Designing a minibinder for histidinol-phosphatase

A tyrosine set in a helix stands out at this site on histidinol-phosphatase from Fusobacteriaceae, beside loops rich in acidic residues. The binder is a helical miniprotein of 79 residues. All structures and outcomes here are computed, and no experiment supports the judgments of interface quality.

Target sequence (possibly one domain of the enzyme): MFDYHIHSEFSDDSTEKMSNIVEEAIKKGGKKLCFTEHMEFNYPHEELKFELDYDAYKSEFERIKSIYGKKIDLYMGVEMGIQGNDREIKETIKYAKNHEFDFIIASAHCLEGEDLYSMDPETQNIDEFFTRYFHEMLSVFKQYNDYDVVGHIDLIRRYFLKAHDHKLEKSQDVLRELLSHVINNGKGIEINTGGLFYKSANINPTLDILKLYREMGGEIITIGSDAHVAERVMSNYSKAIEALDTAGFKYVTTFSKREKEFHKIK

Starting binder: MEKDERYLELVKEAFQNFLKNFQKRHKQLVEEFEERLKSSDNPEDLPEVIEKFLEEYEKMVRKHLVLFKRTLKEIRKQA

Predicted complex (target, then binder):
């Protein structure tokens, strides 16, 4: 089992210690664990800033690795929050360039400067919302390429009841353009199992997007729980493997020092 | 009344989860503090050990309260 999307107390939305997460992963028989703490410039919240203290994070990671590294492979990554404004894009490029990570997720948690988690679902036309969401990500990725995978590419499904099972027929053109850009630049996507704990009760992305990504020649794909508490680490790994198999993947990807490794799923 | 019952259930669940997570971190910080006290033989180090604990404890309380407030806002949107 591999988990390449995890948050500890170095993320503003988690209170969990790294040691508790690692101990739980070992107990569950995990083999590779990559921390991916939040870093996002100008996140639109009064108190949740997501300003990662890299030196403190690295210091604690190295301490934890010295204790547990014989029992489980540990990696230091980041979940880089992307936003569509030129200022945030420039800051994100600079941060990724100036800091060393094993793995970088690029995730869109906002749309047009507004946090998805905080939005009122009643104010949104879902077809237009998905189109604008994918378009903003594509716009950012045309300027920013220092990442490995796109995080939970259909995150909207997690937060809005109307989006849970929404068919992306009207967003197909922009979705295909986004996925084509990701593939052509040698990047991947993640399967995120955290959505199984929401009312959406599904992985992100949904199986239809996974099939599309595979049909378009996508190969690079990671699995992550999006755990913010220790008990959720490695959660629903078998469901992610089942979705990969159904979508026609034979391998799952892990990263070390920004380099890919492919592992058979069966 | 159905909405009121649903809102109350969600608030109770959120509060129980908040308490569970807070109690876990509280116990961990107290244990770390006690360990630092045991490993300190010099009484002149005690003010620094205590000050560090109080700072860590205040940050822990504030973060849990912020996250609980965020959860309450989300519950209002669902109710």
């Amino acid at each position: 089992m591999f988990d390449y999307h995890i948050h500890s107390e170095f993320s503003d939305d988690s209170t969990e210690k790294m040691s508790n997460i690692v101990e739980e992963a070992i107990k569950k028989g995990g083999k590779k664990l990559c921390f991916t703490e939040h870093m996002e410039f100008n996140y639109p919240h009064e108190e949740l800033k997501f300003e990662l203290d890299y030196d403190a994070y690295k210091s604690e990671f190295e301490r934890i690795k010295s204790i547990y590294g014989k029992k489980i492979d540990l990696y230091m990554g980041v979940e880089m929050g992307i936003q569509g404004n030129d200022r945030e894009i420039k800051e994100t490029i600079k941060y990724a360039k100036n800091h060393e990570f094993d793995f970088i997720i690029a995730s869109a948690h906002c749309l047009e400067g507004e946090d998805l988690y905080s939005m009122d679902p009643e104010t949104q036309n879902i077809d237009e919302f998905f189109t604008r969401y994918f378009h903003e990500m594509l716009s950012v990725f045309k300027q920013y390429n220092d990442y490995d995978v796109v995080g939970h590419i259909d995150l909207i499904r997690r937060y809005f009841l109307k989006a849970h099972d929404h068919k992306l027929e009207k967003s197909q053109d922009v979705l295909r353009e986004l996925l084509s850009h990701v593939i052509n630049n040698g990047k991947g996507i993640e399967i995120n199992t955290g959505g199984l704990f929401y009312k959406s009760a599904n992985i992100n992305p949904t199986l239809d997007i996974l099939k599309l990504y595979r049909e378009m020649g996508g190969e690079i794909i990671t699995i992550g729980s999006d755990a913010h508490v220790a008990e959720r680490v490695m959660s629903n790994y078998s469901k992610a493997i089942e979705a990969l198999d159904t979508a026609g993947f034979k391998y799952v990807t892990t990263f070390s020092k920004r380099e890919k490794e492919f592992h058979k799923i069966k | 009344m159905e909405k009121d019952e649903r809102y109350l259930e969600l608030v109770k669940e959120a509060f129980q989860n908040f308490l569970k997570n807070f109690q876990k971190r509280h116990k961990q910080l107290v244990e770390e503090f006690e360990e630092r006290l045991k490993s300190s033989d010099n009484p002149e180090d005690l003010p620094e050990v205590i000050e560090k604990f109080l700072e860590e404890y205040e940050k822990m309380v504030r973060k849990h309260l912020v996250l609980f407030k965020r959860t309450l806002k989300e519950i209002r949107k669902q109710a």

The tyrosine is the target's Y117. Each design edits the binder and is compared with the parent sequence, meaning the best design up to that point.

Design 1. What follows from R to E at position 62 and K to R at position 63, both in helix 2? Result: The ranking is essentially unchanged, and the parent sequence stays. Binder position 62 gives up its salt bridge with target E47. R63 keeps the lysine's hydrogen bonds to the backbone of target E9, S11 and S14 and adds a salt bridge with D12. Arginine appears able to fill the lysine's role, though a gain there could be masking a loss at 62.

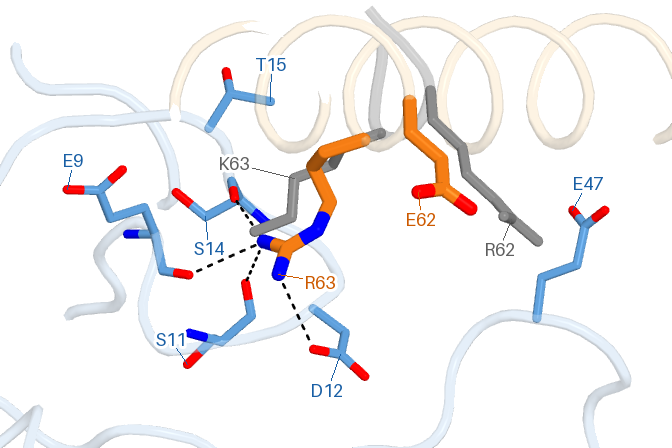
R to E at position 62 and K to R at position 63, with old side chains in gray, new ones in orange, and target E9, S11, D12, S14, T15 and E47 in blue. Each close-up shows one of several predicted models, with close polar atoms joined by dashes; the text goes by what most predictions agree on, which may be fewer bonds.

Design 2. How does K to V at position 24, in helix 1, affect the interface? Result: The modelled interface deteriorates, and the edit is dropped. Binder K24 forms salt bridges with target E16 and E231, whereas the valine design cannot be placed reliably on the target. A short, uncharged side chain cannot pair with those glutamates, which probably explains the decline.

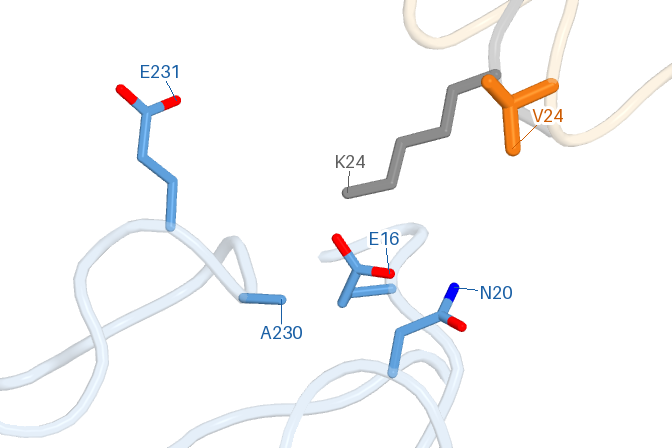
K to V at position 24, with target E16, N20, A230 and E231.

Design 3. What does R to E at position 36, in helix 1, do? Result: The predicted effect is neutral, so the parent sequence stands. Neither side chain makes lasting contact with the target, and the charge reversal is presumably too remote to matter.

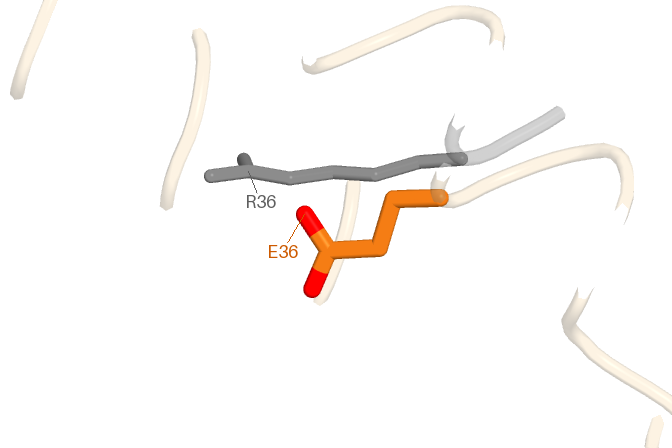
R to E at position 36, with no target residue near enough to be drawn.

Design 4. How does the binder fare with R to E at position 6 and R to I at position 25, both in helix 1? Result: It ranks higher and becomes the parent sequence. Position 6 has no stable contact before or after. Binder R25 forms a salt bridge with target E9 and a hydrogen bond to the T15 backbone, but also lies close to the positive K17. I25 only grazes T15, E16, K17 and N20. Relief of charge repulsion may outweigh the lost bonds, although the paired edits cannot be credited separately.

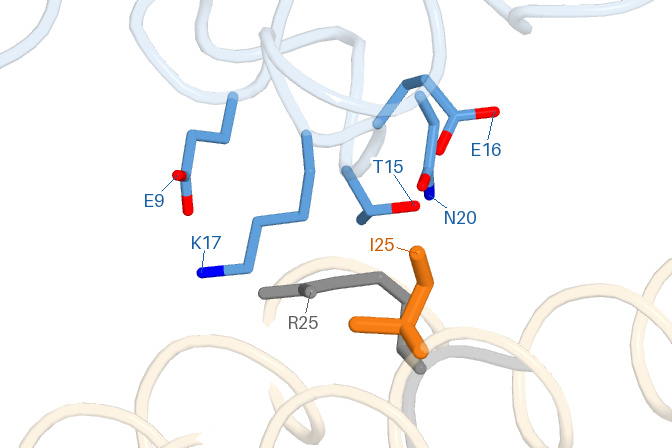
R to I at position 25, with target E9, T15, E16, K17 and N20.

Design 5. What comes of L to G at position 67 and R to H at position 70, in helix 2? Result: The predicted effect is strongly negative, and neither edit is kept. In the parent sequence, binder L67 rests on target D13 and S14, while R70 hydrogen-bonds to Y43 and lies against L48 and Y117. The new design has no dependable docked position. Glycine removes a packing side chain and tends to destabilize helices, and histidine lacks arginine's reach, so either could be responsible.

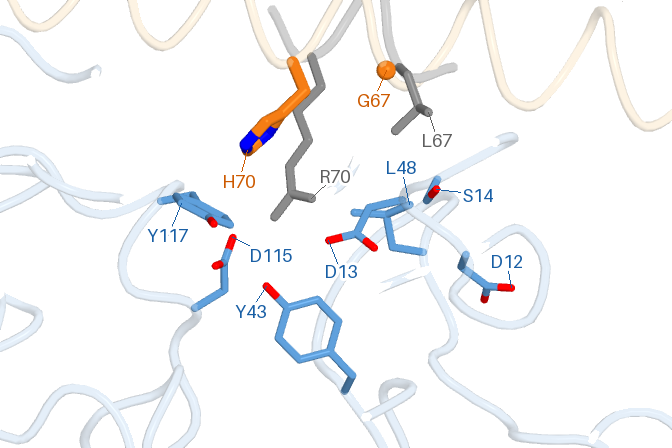
L to G at position 67 and R to H at position 70, with target D12, D13, S14, Y43, L48, D115 and Y117.

Design 6. What is the effect of L to I at position 67, in helix 2? Result: The modelled interface improves, and I67 is carried forward. Both isomers sit against target D13 and S14, so the contacts alone do not explain the gain. Isoleucine branches closer to the backbone and may fit this loop more snugly.

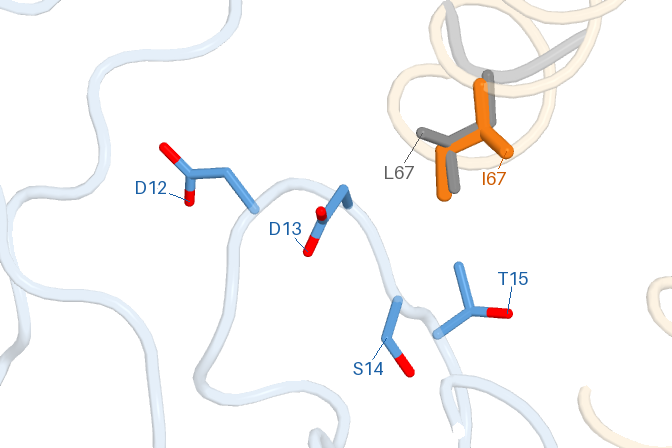
L to I at position 67, with target D12, D13, S14 and T15.

Design 7. Where does a design rank with K to H at position 63 and V to H at position 66, in helix 2? Result: It ranks far lower and is set aside. Binder K63 donates hydrogen bonds to the backbone of target E9, S11 and S14, and V66 nestles against E47 and L48. With both histidines, the placement of the binder becomes uncertain. The shorter, mostly neutral ring may miss the loop backbone at 63 and fit poorly in valine's space at 66.

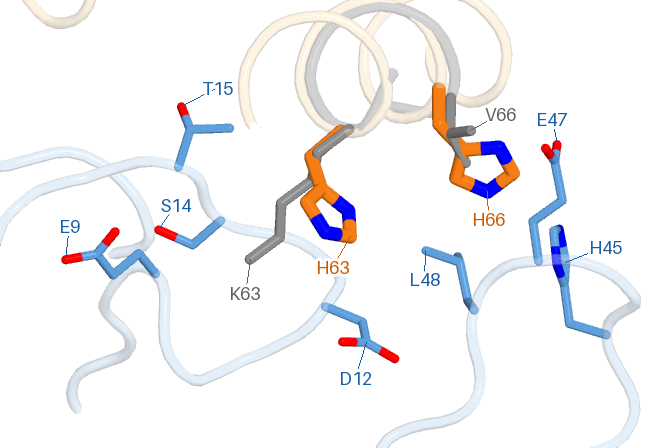
K to H at position 63 and V to H at position 66, laid onto the parent's pose, with target E9, D12, S14, T15, H45, E47 and L48.

Design 8. What happens with E to L at position 6 and L to Y at position 29, in helix 1? Result: The modelled interface holds steady, and the parent sequence is retained. Either residue at binder position 6 merely brushes target K199. Y29 leans on target K17, which leucine scarcely reaches, but this extra contact brings no evident benefit.

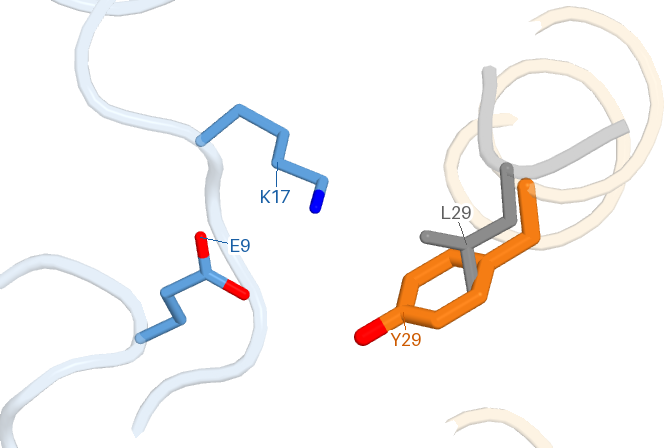
L to Y at position 29, with target E9 and K17.

Design 9. How do N to V at position 21 and Q to A at position 28, in helix 1, play out? Result: The predicted effect is negative, and both are discarded. Binder position 21 trades a faint contact with target V229 for one with T15. Alanine loses Q28's packing on K17 and its hydrogen bond to N20. Binder M60 now meets target T15, but H64 leaves it and K24 loses its salt bridge with E16. The edits may shift the binder's seating, though their separate shares are unknown.

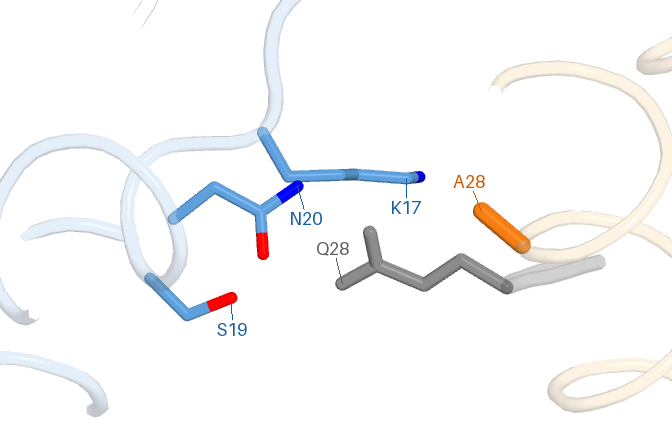
Q to A at position 28, with target K17, S19 and N20.

Design 10. What about Q to N at position 28, in helix 1, with E to S at position 74, in helix 2? Result: The design ranks about level with the parent sequence, which stays. Binder N28 keeps the contact with target K17 but lacks the hydrogen bond to N20, and S74 touches Y117 as glutamate does. Binder M60 again replaces H64 against target T15, so that exchange and the lost N20 bond seem insufficient to explain design 9.

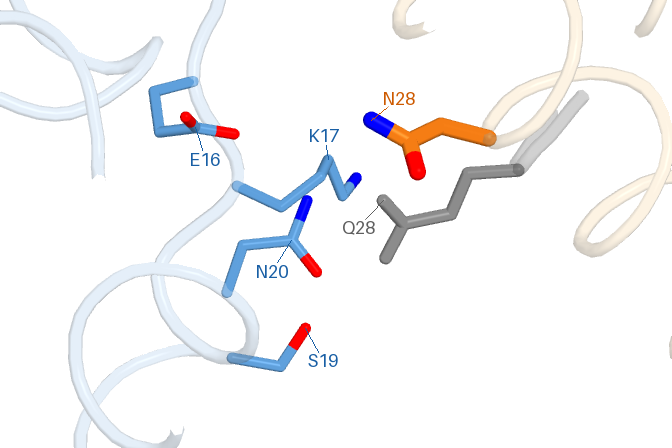
Q to N at position 28, with target E16, K17, S19 and N20.

Design 11. What do K to H at position 63 and E to D at position 74, in helix 2, produce? Result: The modelled interface deteriorates, so neither is adopted. Binder H63 touches target D12 but makes none of lysine's backbone hydrogen bonds. D74 still contacts Y117. The larger change in contacts points to position 63, although the aspartate may contribute.

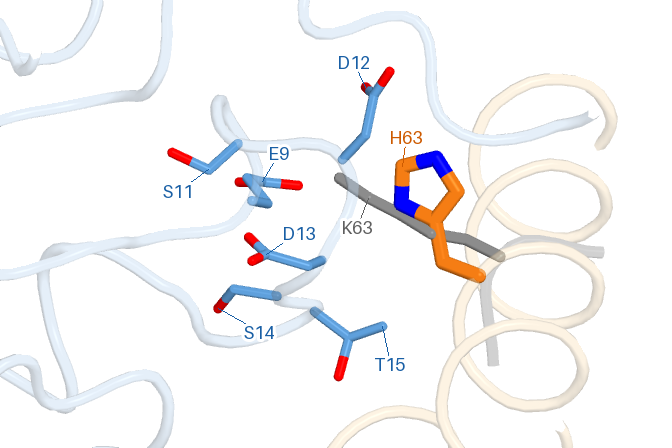
K to H at position 63, with target E9 and the loop from S11 to T15.

Design 12. How does helix 2 respond to K to Y at position 63 and E to L at position 74? Result: There is no clear predicted effect, and the parent sequence remains. Binder Y63 also forgoes the backbone hydrogen bonds, lying against target D12 and L48 instead. L74 extends the contact from Y117 to Y159 and Y198, and binder K77 meets target F160. New nonpolar packing may offset the lost bonds, so lysine is not indispensable in this combination.

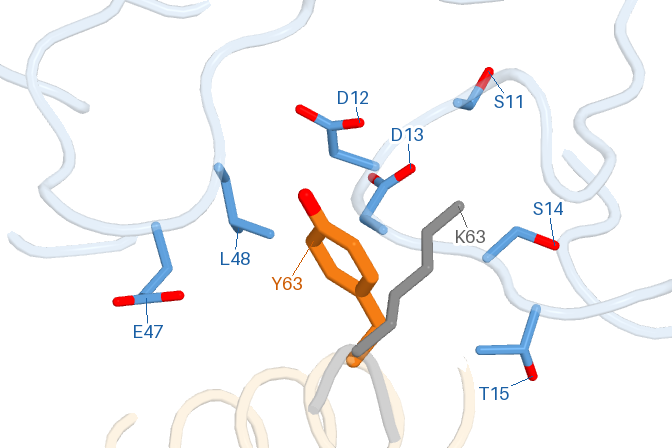
K to Y at position 63, with target S11 to T15, E47 and L48.

Design 13. What is the outcome of E to D at position 6, in helix 1? Result: The ranking hardly moves, and E6 stays. The shorter aspartate loses a marginal contact with target K199, which apparently contributes little.

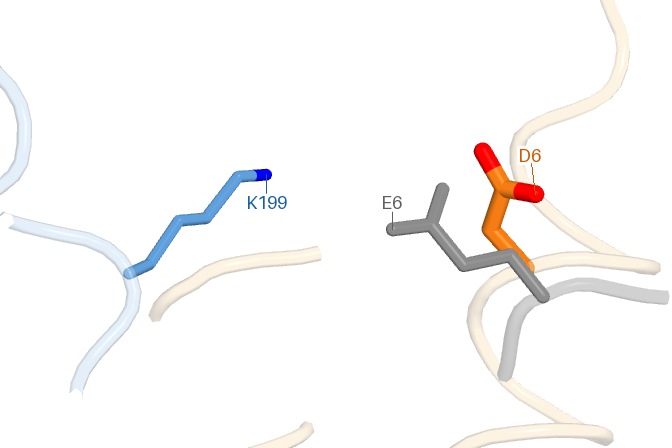
E to D at position 6, with target K199.

Design 14. How does V to F at position 66, in helix 2, turn out? Result: It ranks lower, and valine is retained. Binder F66 adds target H45 to the existing contacts with E47 and L48. However, binder R70, a helical turn away, loses its hydrogen bond to Y43, its salt bridge with D115 and its packing on L48. The bulky ring probably crowds the arginine out of place.

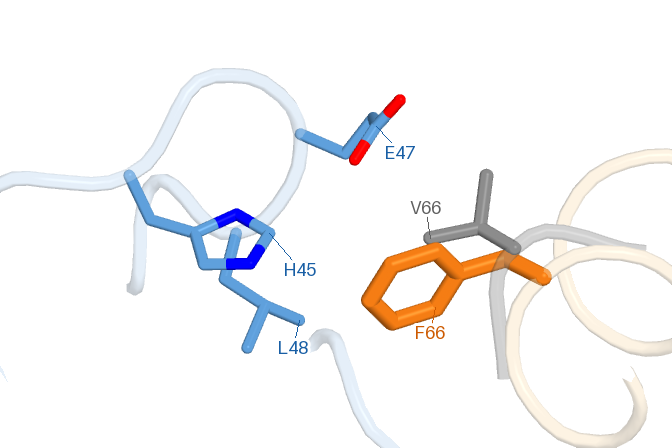
V to F at position 66, with target H45, E47 and L48.

Design 15. What follows from K to Y at position 20, in helix 1, and E to F at position 74, in helix 2? Result: The modelled interface improves greatly, making this the new parent sequence. Binder K20 has only a slight contact with target E231 in the previous parent, whereas Y20 lies against it and forms a hydrogen bond. F74 reaches beyond Y117 to Y159 and Y198, an aromatic patch that plausibly suits a nonpolar ring better than a carboxylate. Binder K77 moves from target Y117 and P121 to S118. Either edit, or both, could account for the gain.

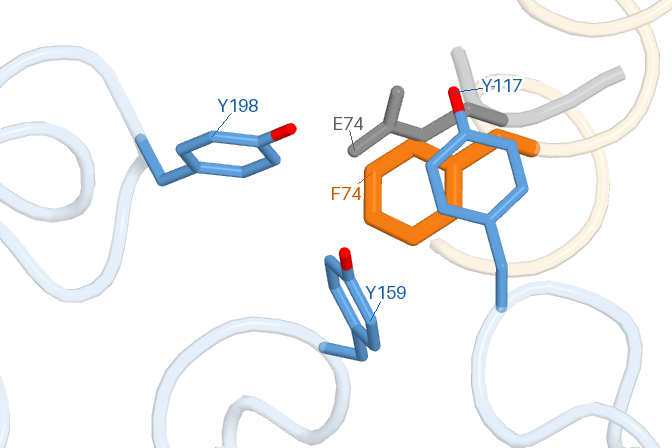
E to F at position 74, with target Y117, Y159 and Y198.

Design 16. What comes of R to M at position 70 and F to A at position 74, in helix 2? Result: The predicted effect is negative, and the parent sequence stands. Binder M70 preserves the packing on target L48 and Y117 but loses the hydrogen bond to Y43 and the salt bridge with D115. A74 touches only Y117, and binder Q78 loses its hydrogen bond to the target's Y159 backbone. Both polar anchoring and aromatic packing are reduced, so the cost cannot be assigned to one edit.

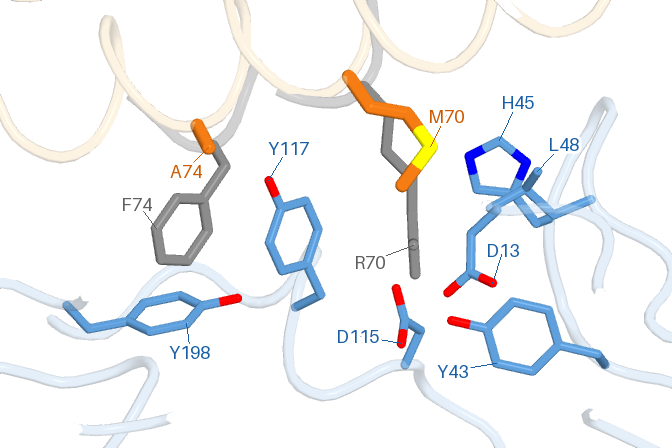
R to M at position 70 and F to A at position 74, with target Y43, L48, D115, Y117 and Y198.

Design 17. What does N to Y at position 21, in helix 1, do? Result: The design ranks lower and is not kept. Asparagine just skims target V229, while Y21 packs against V229 and E231 and hydrogen-bonds to the latter. Meanwhile, binder Y20 loses its packing on E231, I25 its contact with E16, and Q28 its hydrogen bond to S19. The adjacent tyrosines may compete for the same glutamate and unsettle helix 1.

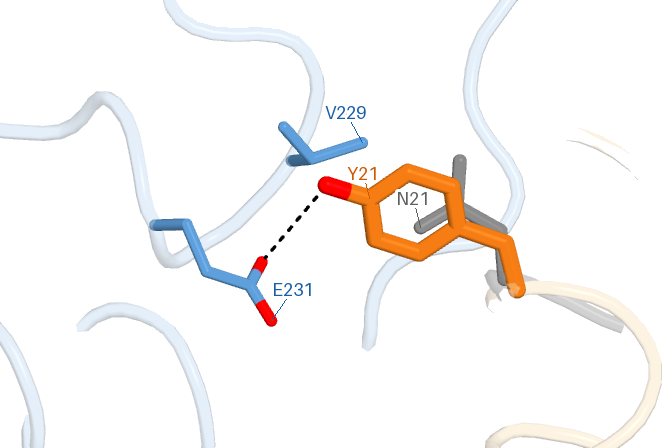
N to Y at position 21, with target V229 and E231.

Design 15 is the best overall, ranking far above the start with a confidently predicted interface. It carries R to E at position 6, K to Y at position 20, R to I at position 25, L to I at position 67 and E to F at position 74.

Final binder: MEKDEEYLELVKEAFQNFLYNFQKIHKQLVEEFEERLKSSDNPEDLPEVIEKFLEEYEKMVRKHLVIFKRTLKFIRKQA

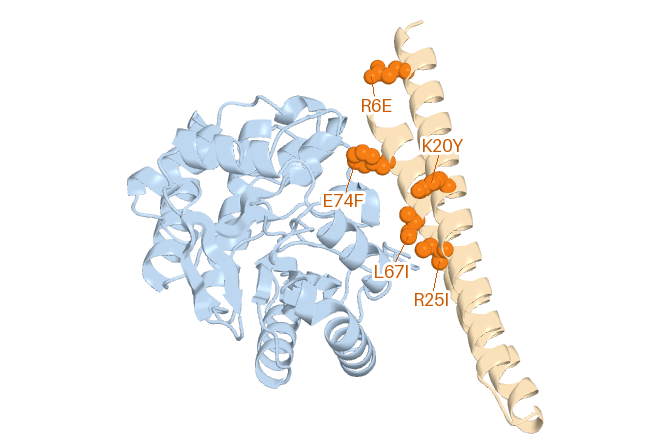
The final complex, with the target in pale blue, the binder in pale orange and side chains that differ from the start as orange spheres.

Along helix 2, the predictions favor a long, positive hydrogen-bond donor at binder position 63, facing the target's backbone at E9, S11 and S14, though tyrosine is tolerated alongside L74. They favor compact valine at 66 against target E47 and L48, isoleucine at 67 against D13 and S14, and arginine at 70 reaching Y43 and D115. A large nonpolar side chain at 74 can span target Y117, Y159 and Y198, with phenylalanine appearing in the best design.

Along helix 1, they favor lysine at binder position 24 between target E16 and E231. The best design also has tyrosine at 20 against E231 and uncharged isoleucine at 25 near K17, although neither edit is tested alone. Positions 29 and 36 seem tolerant, as does 6 despite its salt bridge with target K199 in the final model.

The predictions argue against valine at 24 and against aromatic bulk at 21 or 66, where new contacts come at the expense of a neighbor's. Histidine at 63, glycine at 67 and replacements for R70 also warrant caution, though each appears only in paired edits.